# Shaping an antibody Fv against a DUF6970 domain

## The starting interface

The starting design was an antibody Fv set against a largely loop-covered face of its target, a DUF6970 domain-containing protein from Bacteroidota.

Target sequence: MKPWSFITVLSLLVVISCKKEDGLPKDIPDCLRQTIETAKQNEYGIEEVVEYEYQGQIVYAHTPSSKIADAATPIYDVTCNYVCSVGGFGGPMISQCNGENFFDKAIKKRVIWTR

Starting design: VH: EVQLVESGGGLIQPGGSLRLSCAASGLYLFFSWMSWVRQAPGKGLEWVSVIFLEVHIDYADSVKGRFTISRDNSKNTLYLQMNSLRAEDTAVYYCARDGPTGNSWGQGTLVTVSS VL: DIQMTQSPSSLSASVGDRVTITCQASQDIDSYLNWYQQKPGKAPKLLIYDASSLQTGVPSRFSGSGSGTDFTFTISSLQPEDIATYYCQQRYSLAGTFGQGTRLEIK

The two are predicted to dock like this:
Amino acid sequence: MKPWSFITVLSLLVVISCKKEDGLPKDIPDCLRQTIETAKQNEYGIEEVVEYEYQGQIVYAHTPSSKIADAATPIYDVTCNYVCSVGGFGGPMISQCNGENFFDKAIKKRVIWTR
Amino acid sequence: EVQLVESGGGLIQPGGSLRLSCAASGLYLFFSWMSWVRQAPGKGLEWVSVIFLEVHIDYADSVKGRFTISRDNSKNTLYLQMNSLRAEDTAVYYCARDGPTGNSWGQGTLVTVSS
Amino acid sequence: DIQMTQSPSSLSASVGDRVTITCQASQDIDSYLNWYQQKPGKAPKLLIYDASSLQTGVPSRFSGSGSGTDFTFTISSLQPEDIATYYCQQRYSLAGTFGQGTRLEIK
Repeated sequence: MKPWSFITVLSLLVVISCKKEDGLPKDIPDCLRQTIETAKQNEYGIEEVVEYEYQGQIVYAHTPSSKIADAATPIYDVTCNYVCSVGGFGGPMISQCNGENFFDKAIKKRVIWTR
Repeated sequence: EVQLVESGGGLIQPGGSLRLSCAASGLYLFFSWMSWVRQAPGKGLEWVSVIFLEVHIDYADSVKGRFTISRDNSKNTLYLQMNSLRAEDTAVYYCARDGPTGNSWGQGTLVTVSS
Repeated sequence: DIQMTQSPSSLSASVGDRVTITCQASQDIDSYLNWYQQKPGKAPKLLIYDASSLQTGVPSRFSGSGSGTDFTFTISSLQPEDIATYYCQQRYSLAGTFGQGTRLEIK
């Protein structure tokens, strides 16, 4: 039975190829998958993770809960390195996505995860 | 209701170390602009340090290299590690959430550095 | 760091007087300036943010004005409960530095 089961399991994974068993897309960075798993387990204020194209690169916005006063949205690259943040409290030197509004320039691609 | 409660103050000799804690409730520390502000007896307010997200960290020149701000999001607690303490570090230390919509202060904890 | 200079260091006024405190920044900070009230033995309380915006629950006798480097805080009609020390703080940079404070007493 197991040769058929291996082939069938592989075929089912190919057919469901857009998502892994955690309900997240297969084609996201592993480090982002870990960040989302941590966010699911610890209620620390991330409401959703959204994929954008920004300056020719794929980046991920970690949207804070709307209940959090004066919060900024941090932006991370495909290696989960911090790129910049948008919005929030502070002077112009603190919100630093190349001196421009990220949401005006970035192209929203998809929502990766919503709480 | 946002509450901030500082602890860990006390009497310490010059050159000693002390860690202050700020237990927070009613907010998410990761997305909050959190500061340490101190006040020497009979003196004015002096900004000490700030943390926001994982990358916006800064210190007053008088404490750089000696003090470290950090947080534990799972315990919702802000820390100030104070090393190489000097008599001029004697003050009440306040934990504060910055921002126009969510400004909050703890009641402070006294640090006395004396021979 | 941006230096904040308050004037006067202290003042004494009668109930009903108009009180004015000034704050000068060592560089242009646009309007990124807060005003705090601190009563003896208590933590500071935010009164005014962004130079002129009144914090929720703060009486309308408190006001602020200015931009750039020169800022003014005003109590239009001093009340007995306004005995406190007042601080400006710039929020233009991460290093949110304070003025030296102004101690206000009632005659």

Numbering runs sequentially along each chain, without an antibody numbering scheme. Binder residues are marked VH or VL, and unmarked residues belong to the target.

CDR-H1 laid aromatic side chains against Tyr44, Ile46, Pro64 and Pro74, while CDR-H2 reached Ala72, Tyr76 and Tyr82. CDR-H3 met Ala69, Asp70 and Phe89, and VL covered the stretch from Phe89 to Ile94. All structures and binding effects here were predicted by a model, and experiments might show otherwise.

## CDR-H2 and the CDR3 loops

Round 1 made the replacements VH H56F/D98E. VH His56 had hydrogen-bonded to Tyr82, and VH Asp98 had rested against Phe89. The pair was predicted to boost binding and became the running best. VH Phe56 lay against both Tyr82 and Ile94, whereas VH Glu98 only grazed Phe89. A nonpolar ring may suit that greasy patch better than histidine, though neither replacement was tested alone.

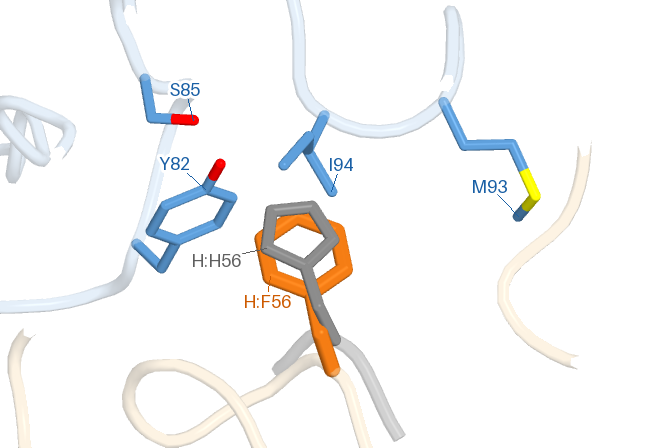
VH H56F beside Tyr82 and Ile94, with the old side chain in gray, the new one in orange and target residues in blue. Dashes in these pictures mark polar contacts in a single prediction; the text follows the consensus of the predictions, so the two can differ.

Round 2 combined VH P100K/T101L with VL R91Y. VH Pro100 had touched Asp70 and Phe89, and VH Thr101 had touched Ala69 and hydrogen-bonded to Asp70 through side chain and backbone. VL Arg91 had met Phe89 and formed a backbone hydrogen bond with Gly91. This design was predicted to bind more tightly, and all three replacements were kept. VH Lys100 and VH Leu101 both bonded to Asp70 through their backbones, while VL Tyr91 retained the old contacts and added Gly90. Removing proline frees a backbone NH, which plausibly helped in gripping the carboxylate.

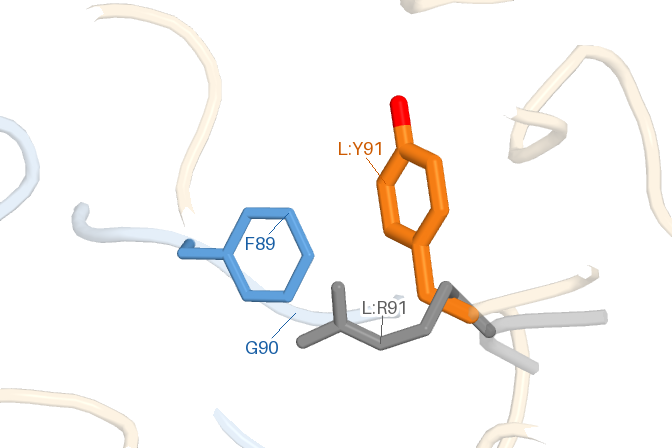
VL R91Y next to Phe89 and Gly90.

In round 3, VH R97E accompanied VL Y92Q. VH Arg97 had lain against Ala69 and hydrogen-bonded to its backbone, and VL Tyr92 had covered Pro92. The change was predicted to diminish binding and was discarded. VL Gln92 still reached Pro92, but VH Glu97 made no lasting contact. Glutamate cannot donate the lost hydrogen bond, and its charge probably sat poorly near Asp70.

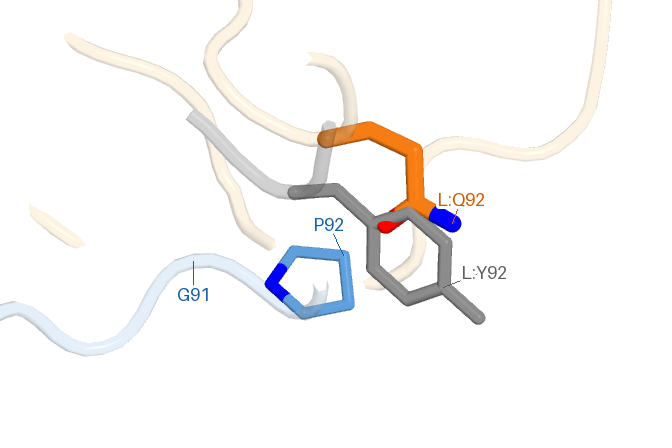
VL Y92Q beside Gly91 and Pro92.

Round 4 tried VH E54R/G102V. VH Glu54 had nestled against Tyr76 and hydrogen-bonded to it, while the backbone of VH Gly102 had bonded to Asp70. Predicted binding was weaker, so the running best stood. VH Val102 kept the backbone bond and added contact with Ala69, but VH Arg54 lost hold of the target. The likelier cost was removing an acceptor for the Tyr76 hydroxyl.

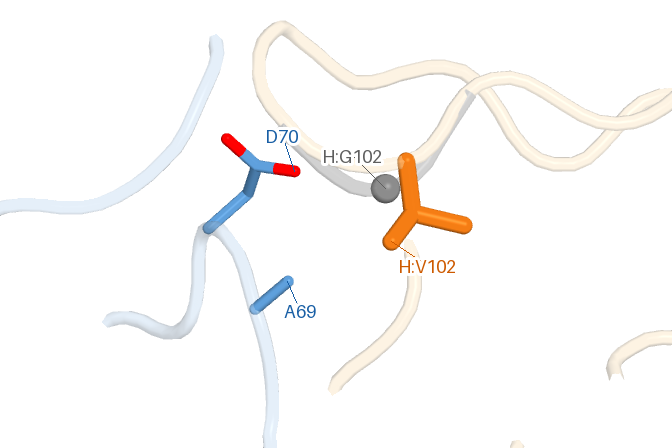
VH G102V near Ala69 and Asp70.

Round 5 introduced VH F52L/G102E, where VH Phe52 had touched Ala72 and Ile94 and VH Gly102 had bonded to Asp70. These replacements were predicted to boost binding and were carried forward. VH Leu52 merely brushed Ile94, VH Glu102 preserved the backbone bond, and VH Leu101 settled against Asp70. These contacts offered no clear explanation for the gain.

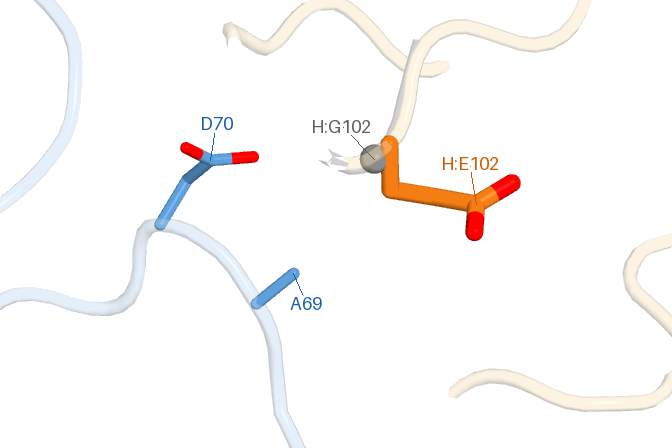
VH G102E alongside Ala69 and Asp70.

## CDR-H1 and its neighbors

Round 6 tested VH F30M/L101I. VH Phe30 had leaned on Tyr44, and VH Leu101 had touched Asp70 and bonded to it through the backbone. The variant was predicted to bind more weakly and was dropped. VH Ile101 kept its hold and added Ala69, but VH Met30 had no stable partner. VH Phe31 also left Tyr44, and VH Tyr28 lost a hydrogen bond to Asn42, suggesting that this edge of CDR-H1 had loosened.

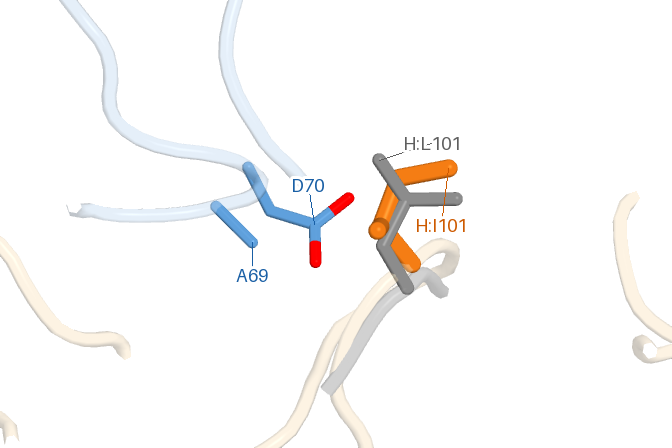
VH L101I against Ala69 and Asp70.

Round 7 brought VH S32V/W33R. VH Ser32 had made no consistent contact, whereas VH Trp33 had spanned Phe89, Gly90 and Ile94. Together they were predicted to boost binding, giving a new running best. VH Arg33 touched only Phe89, and VH Val32 skimmed the loop from Ile68 to Ala71. VH Phe31 gained contact with Ala71 and a backbone hydrogen bond with Ala72, and VH Leu52 reached Ala72. This reseating may have outweighed the loss of the indole and of contacts with Tyr44 and Asn42.

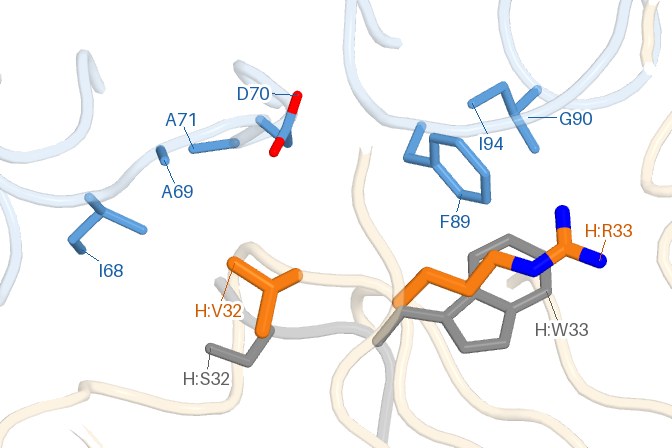
VH S32V/W33R with the Ile68 to Ala71 loop, Phe89, Gly90 and Ile94.

Round 8 examined VH F30S/F31I. VH Phe30 by then only grazed Pro74 and Tyr76, but VH Phe31 contacted Gly45, Ile46, Pro64, Ala71 and Pro74 besides bonding to Ala72. The pair was predicted to diminish binding and was set aside. VH Ser30 was disengaged, and VH Ile31 kept only Pro64, Ala71 and the backbone bond. Isoleucine was probably too small to cover this broad nonpolar patch.

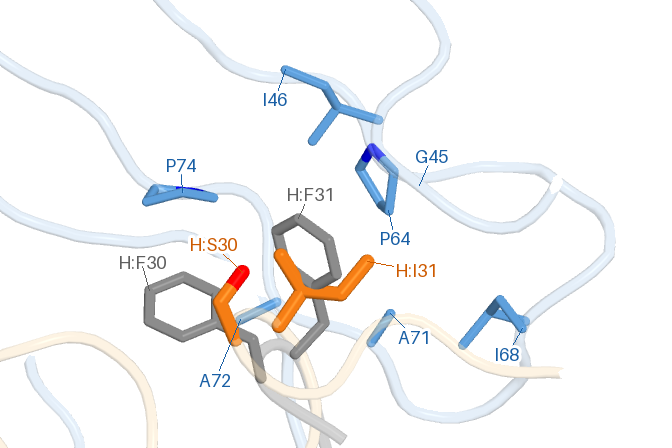
VH F30S/F31I near Gly45, Ile46, Pro64, Ala71, Ala72 and Pro74.

The replacements in round 9 were VH L52M/E54D. VH Leu52 had bridged Ala72 and Ile94, and VH Glu54 had bonded to Tyr76. Predicted binding hardly changed, and the running best was retained. VH Met52 kept both partners and added Gly88, while VH Asp54 preserved the hydrogen bond. Keeping the chemical character of each position apparently sufficed.

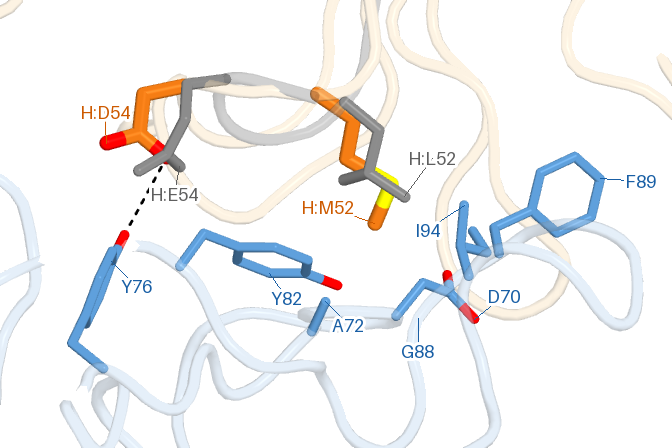
VH L52M/E54D among Ala72, Tyr76, Gly88 and Ile94.

Round 10 made VH Y28S/R97P. VH Tyr28 had lain across Asn42, Tyr44 and Gly45, and VH Arg97 now formed a salt bridge with Asp70 alongside its Ala69 contacts. The resulting Fv was predicted to bind more weakly and was not kept. VH Ser28 touched only Tyr44, VH Pro97 made no firm contact, and VH Arg33 and VH Glu98 came away from Phe89. Losing either the ring or the salt bridge could have been responsible, and proline may also have distorted CDR-H3.

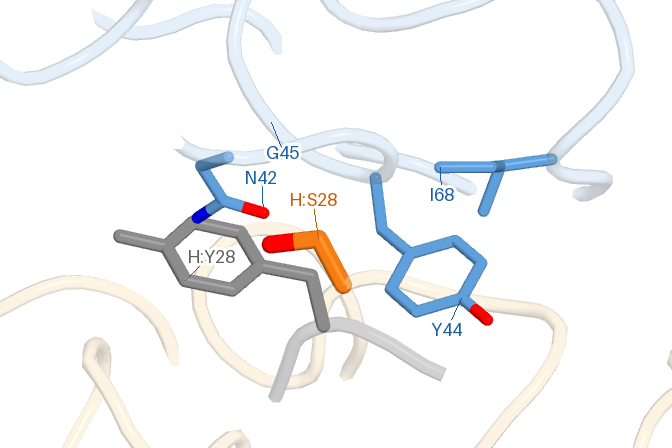
VH Y28S beside Asn42, Tyr44 and Gly45.

## Around Asp70 and the Phe89 to Ile94 stretch

Round 11 paired VH L101I with VL Y92F. VH Leu101 had touched Ala69 and Asp70, bonding to the latter through its backbone, and VL Tyr92 had covered Pro92. The pair was predicted to leave binding about the same and was not adopted. All those contacts survived, so the tyrosine hydroxyl seemed dispensable. The result also pointed to VH F30M as the likelier liability in round 6.

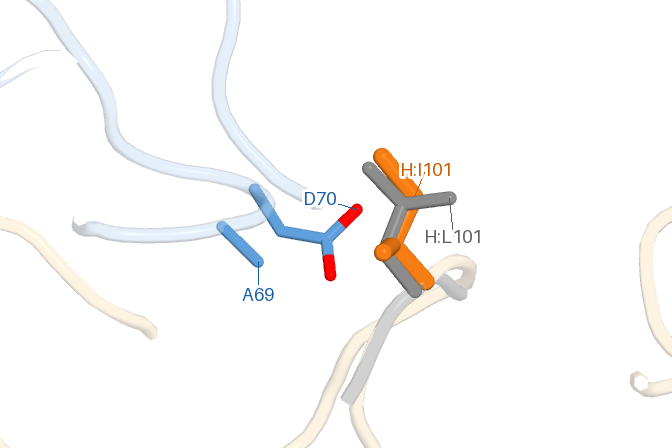
VH L101I next to Ala69 and Asp70.

Round 12 joined VH E102L to VL Y92V, replacing a glutamate whose backbone bonded to Asp70 and the tyrosine over Pro92. No appreciable shift in binding was predicted, and the running best remained. VH Leu102 kept the bond, while VL Val92 only brushed Gly91 and Pro92. Neither original side chain appeared essential.

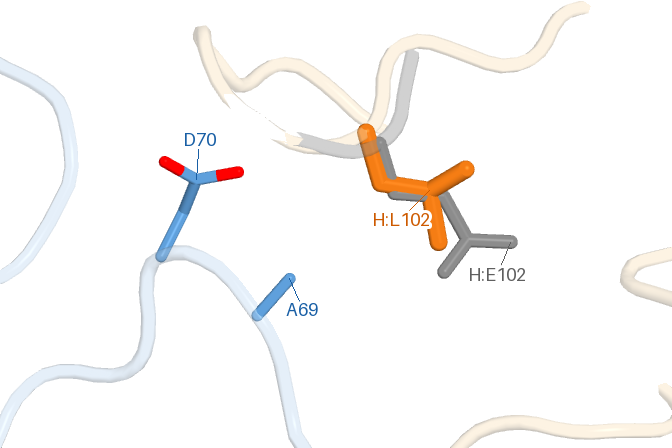
VH E102L near Ala69 and Asp70.

Round 13 applied VH F30L/R33F/R97I. VH Phe30 had skimmed Pro74 and Tyr76, VH Arg33 had touched Phe89, and VH Arg97 had held Ala69 and Asp70. This combination was predicted to diminish binding sharply and was discarded. VH Leu30 grazed Tyr76, and VH Phe33 spread over Phe89, Gly90 and Ile94. However, VH Ile97 lost its grip, VH Glu54 lost its Tyr76 hydrogen bond, and CDR-H2 withdrew from Ala72. Extra nonpolar contact apparently could not make up for these losses.

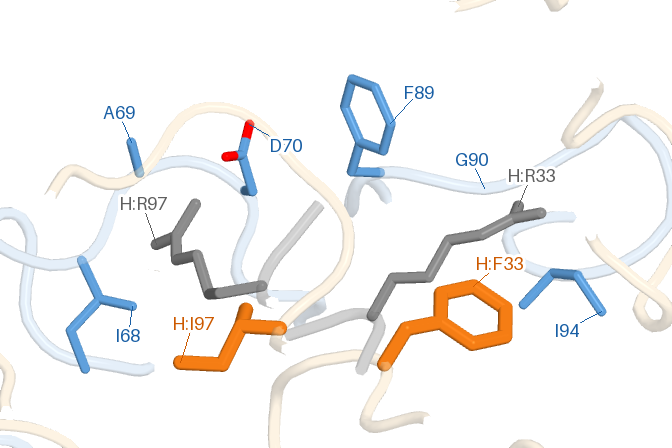
VH R33F/R97I with Ala69, Asp70, Phe89, Gly90 and Ile94.

In round 14, VH F56M/G99T replaced the ring between Tyr82 and Ile94 and a glycine in slight contact with Asp70 and Phe89. The design was predicted to bind more weakly, leaving the running best in place. VH Met56 kept Ile94 but lost Tyr82, and VH Thr99 pressed against Asp70. Although new hydrogen bonds formed to the backbones of Phe89 and Gly91, the missing ring or crowding within CDR-H3 may have counted for more.

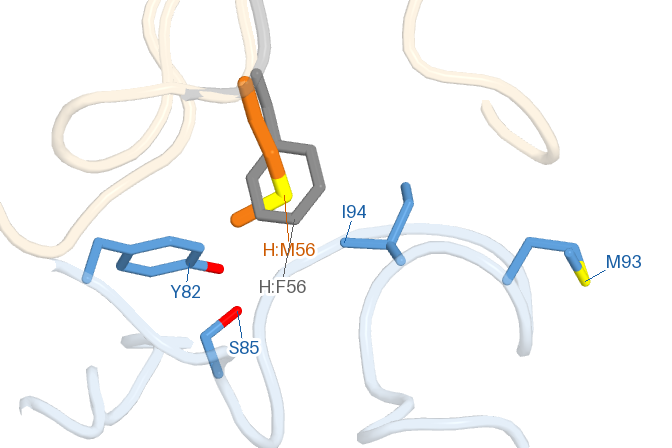
VH F56M near Tyr82 and Ile94.

Round 15 tested VH L52D/K100P/L101E. VH Leu52 had touched Ala72 and Ile94, VH Lys100 had met Phe89, and VH Leu101 had lain against Ala69 and Asp70. The latter two had also made backbone bonds to Asp70. Much weaker binding was predicted, and the set was rejected. VH Asp52 kept only Ile94, VH Pro100 could not donate its backbone bond, and VH Glu101 kept its bond but placed a negative charge close to Asp70. VH Glu54 also left Tyr76. Repulsion and a carboxylate on nonpolar surface probably compounded the lost bonds.

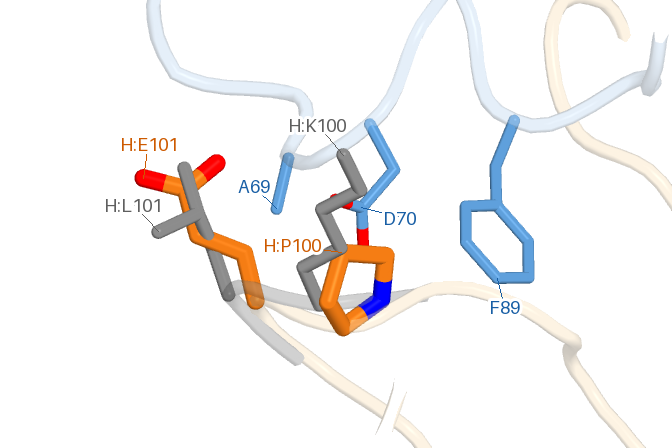
VH K100P/L101E beside Ala69, Asp70 and Phe89.

Round 16 made VH E54L/E102D, at the glutamates bonded to Tyr76 through the side chain and to Asp70 through the backbone, respectively. The replacements were predicted to diminish binding and were dropped. VH Leu54 no longer engaged the target, and VH Asp102 lost the backbone bond, only grazing Ala69 and Asp70. Both losses plausibly mattered, and the shorter aspartate may have held its charge too near Asp70.

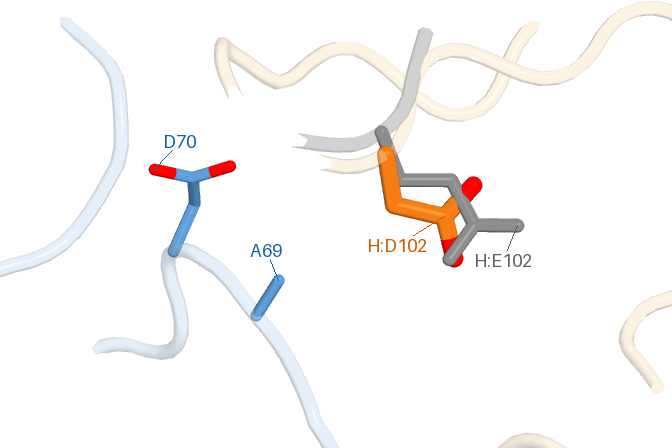
VH E102D beside Ala69 and Asp70.

## The interface as a whole

The best design overall came from round 7 and carried VH S32V/W33R/F52L/H56F/D98E/P100K/T101L/G102E with VL R91Y. It was predicted to bind far more tightly than the starting design, with a confidently modelled interface.

Final design: VH: EVQLVESGGGLIQPGGSLRLSCAASGLYLFFVRMSWVRQAPGKGLEWVSVILLEVFIDYADSVKGRFTISRDNSKNTLYLQMNSLRAEDTAVYYCAREGKLENSWGQGTLVTVSS VL: DIQMTQSPSSLSASVGDRVTITCQASQDIDSYLNWYQQKPGKAPKLLIYDASSLQTGVPSRFSGSGSGTDFTFTISSLQPEDIATYYCQQYYSLAGTFGQGTRLEIK

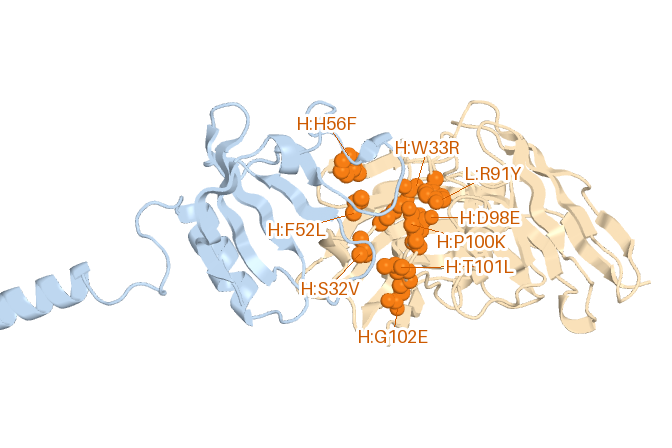
The whole final complex, with the target in pale blue, the binder in pale orange and side chains that differ from the start as orange spheres.

Because replacements always came in groups, the lessons for single positions remain inferences. The predictions favored surrounding Asp70 with arginine at VH 97 and backbone hydrogen bonds from VH 100 to 102. They also favored an acidic side chain at VH 54 for Tyr76, and aromatic rings at VH 31 for the patch around Pro64, at VH 56 for Tyr82 and Ile94, and at VL 91 for Phe89 and Gly90. Leucine or methionine suited VH 52, and leucine or isoleucine suited VH 101. VL 92 tolerated phenylalanine or valine, and VH 102 accepted glutamate or leucine.

On this evidence, a binder should keep the aromatic residues of CDR-H1 at VH 28, 30 and 31, and avoid giving up VH Arg97 or the carboxylate at VH 54. The predictions also argued against proline at VH 100, aspartate at VH 52 or 102, and glutamate at VH 101, where its charge faced Asp70.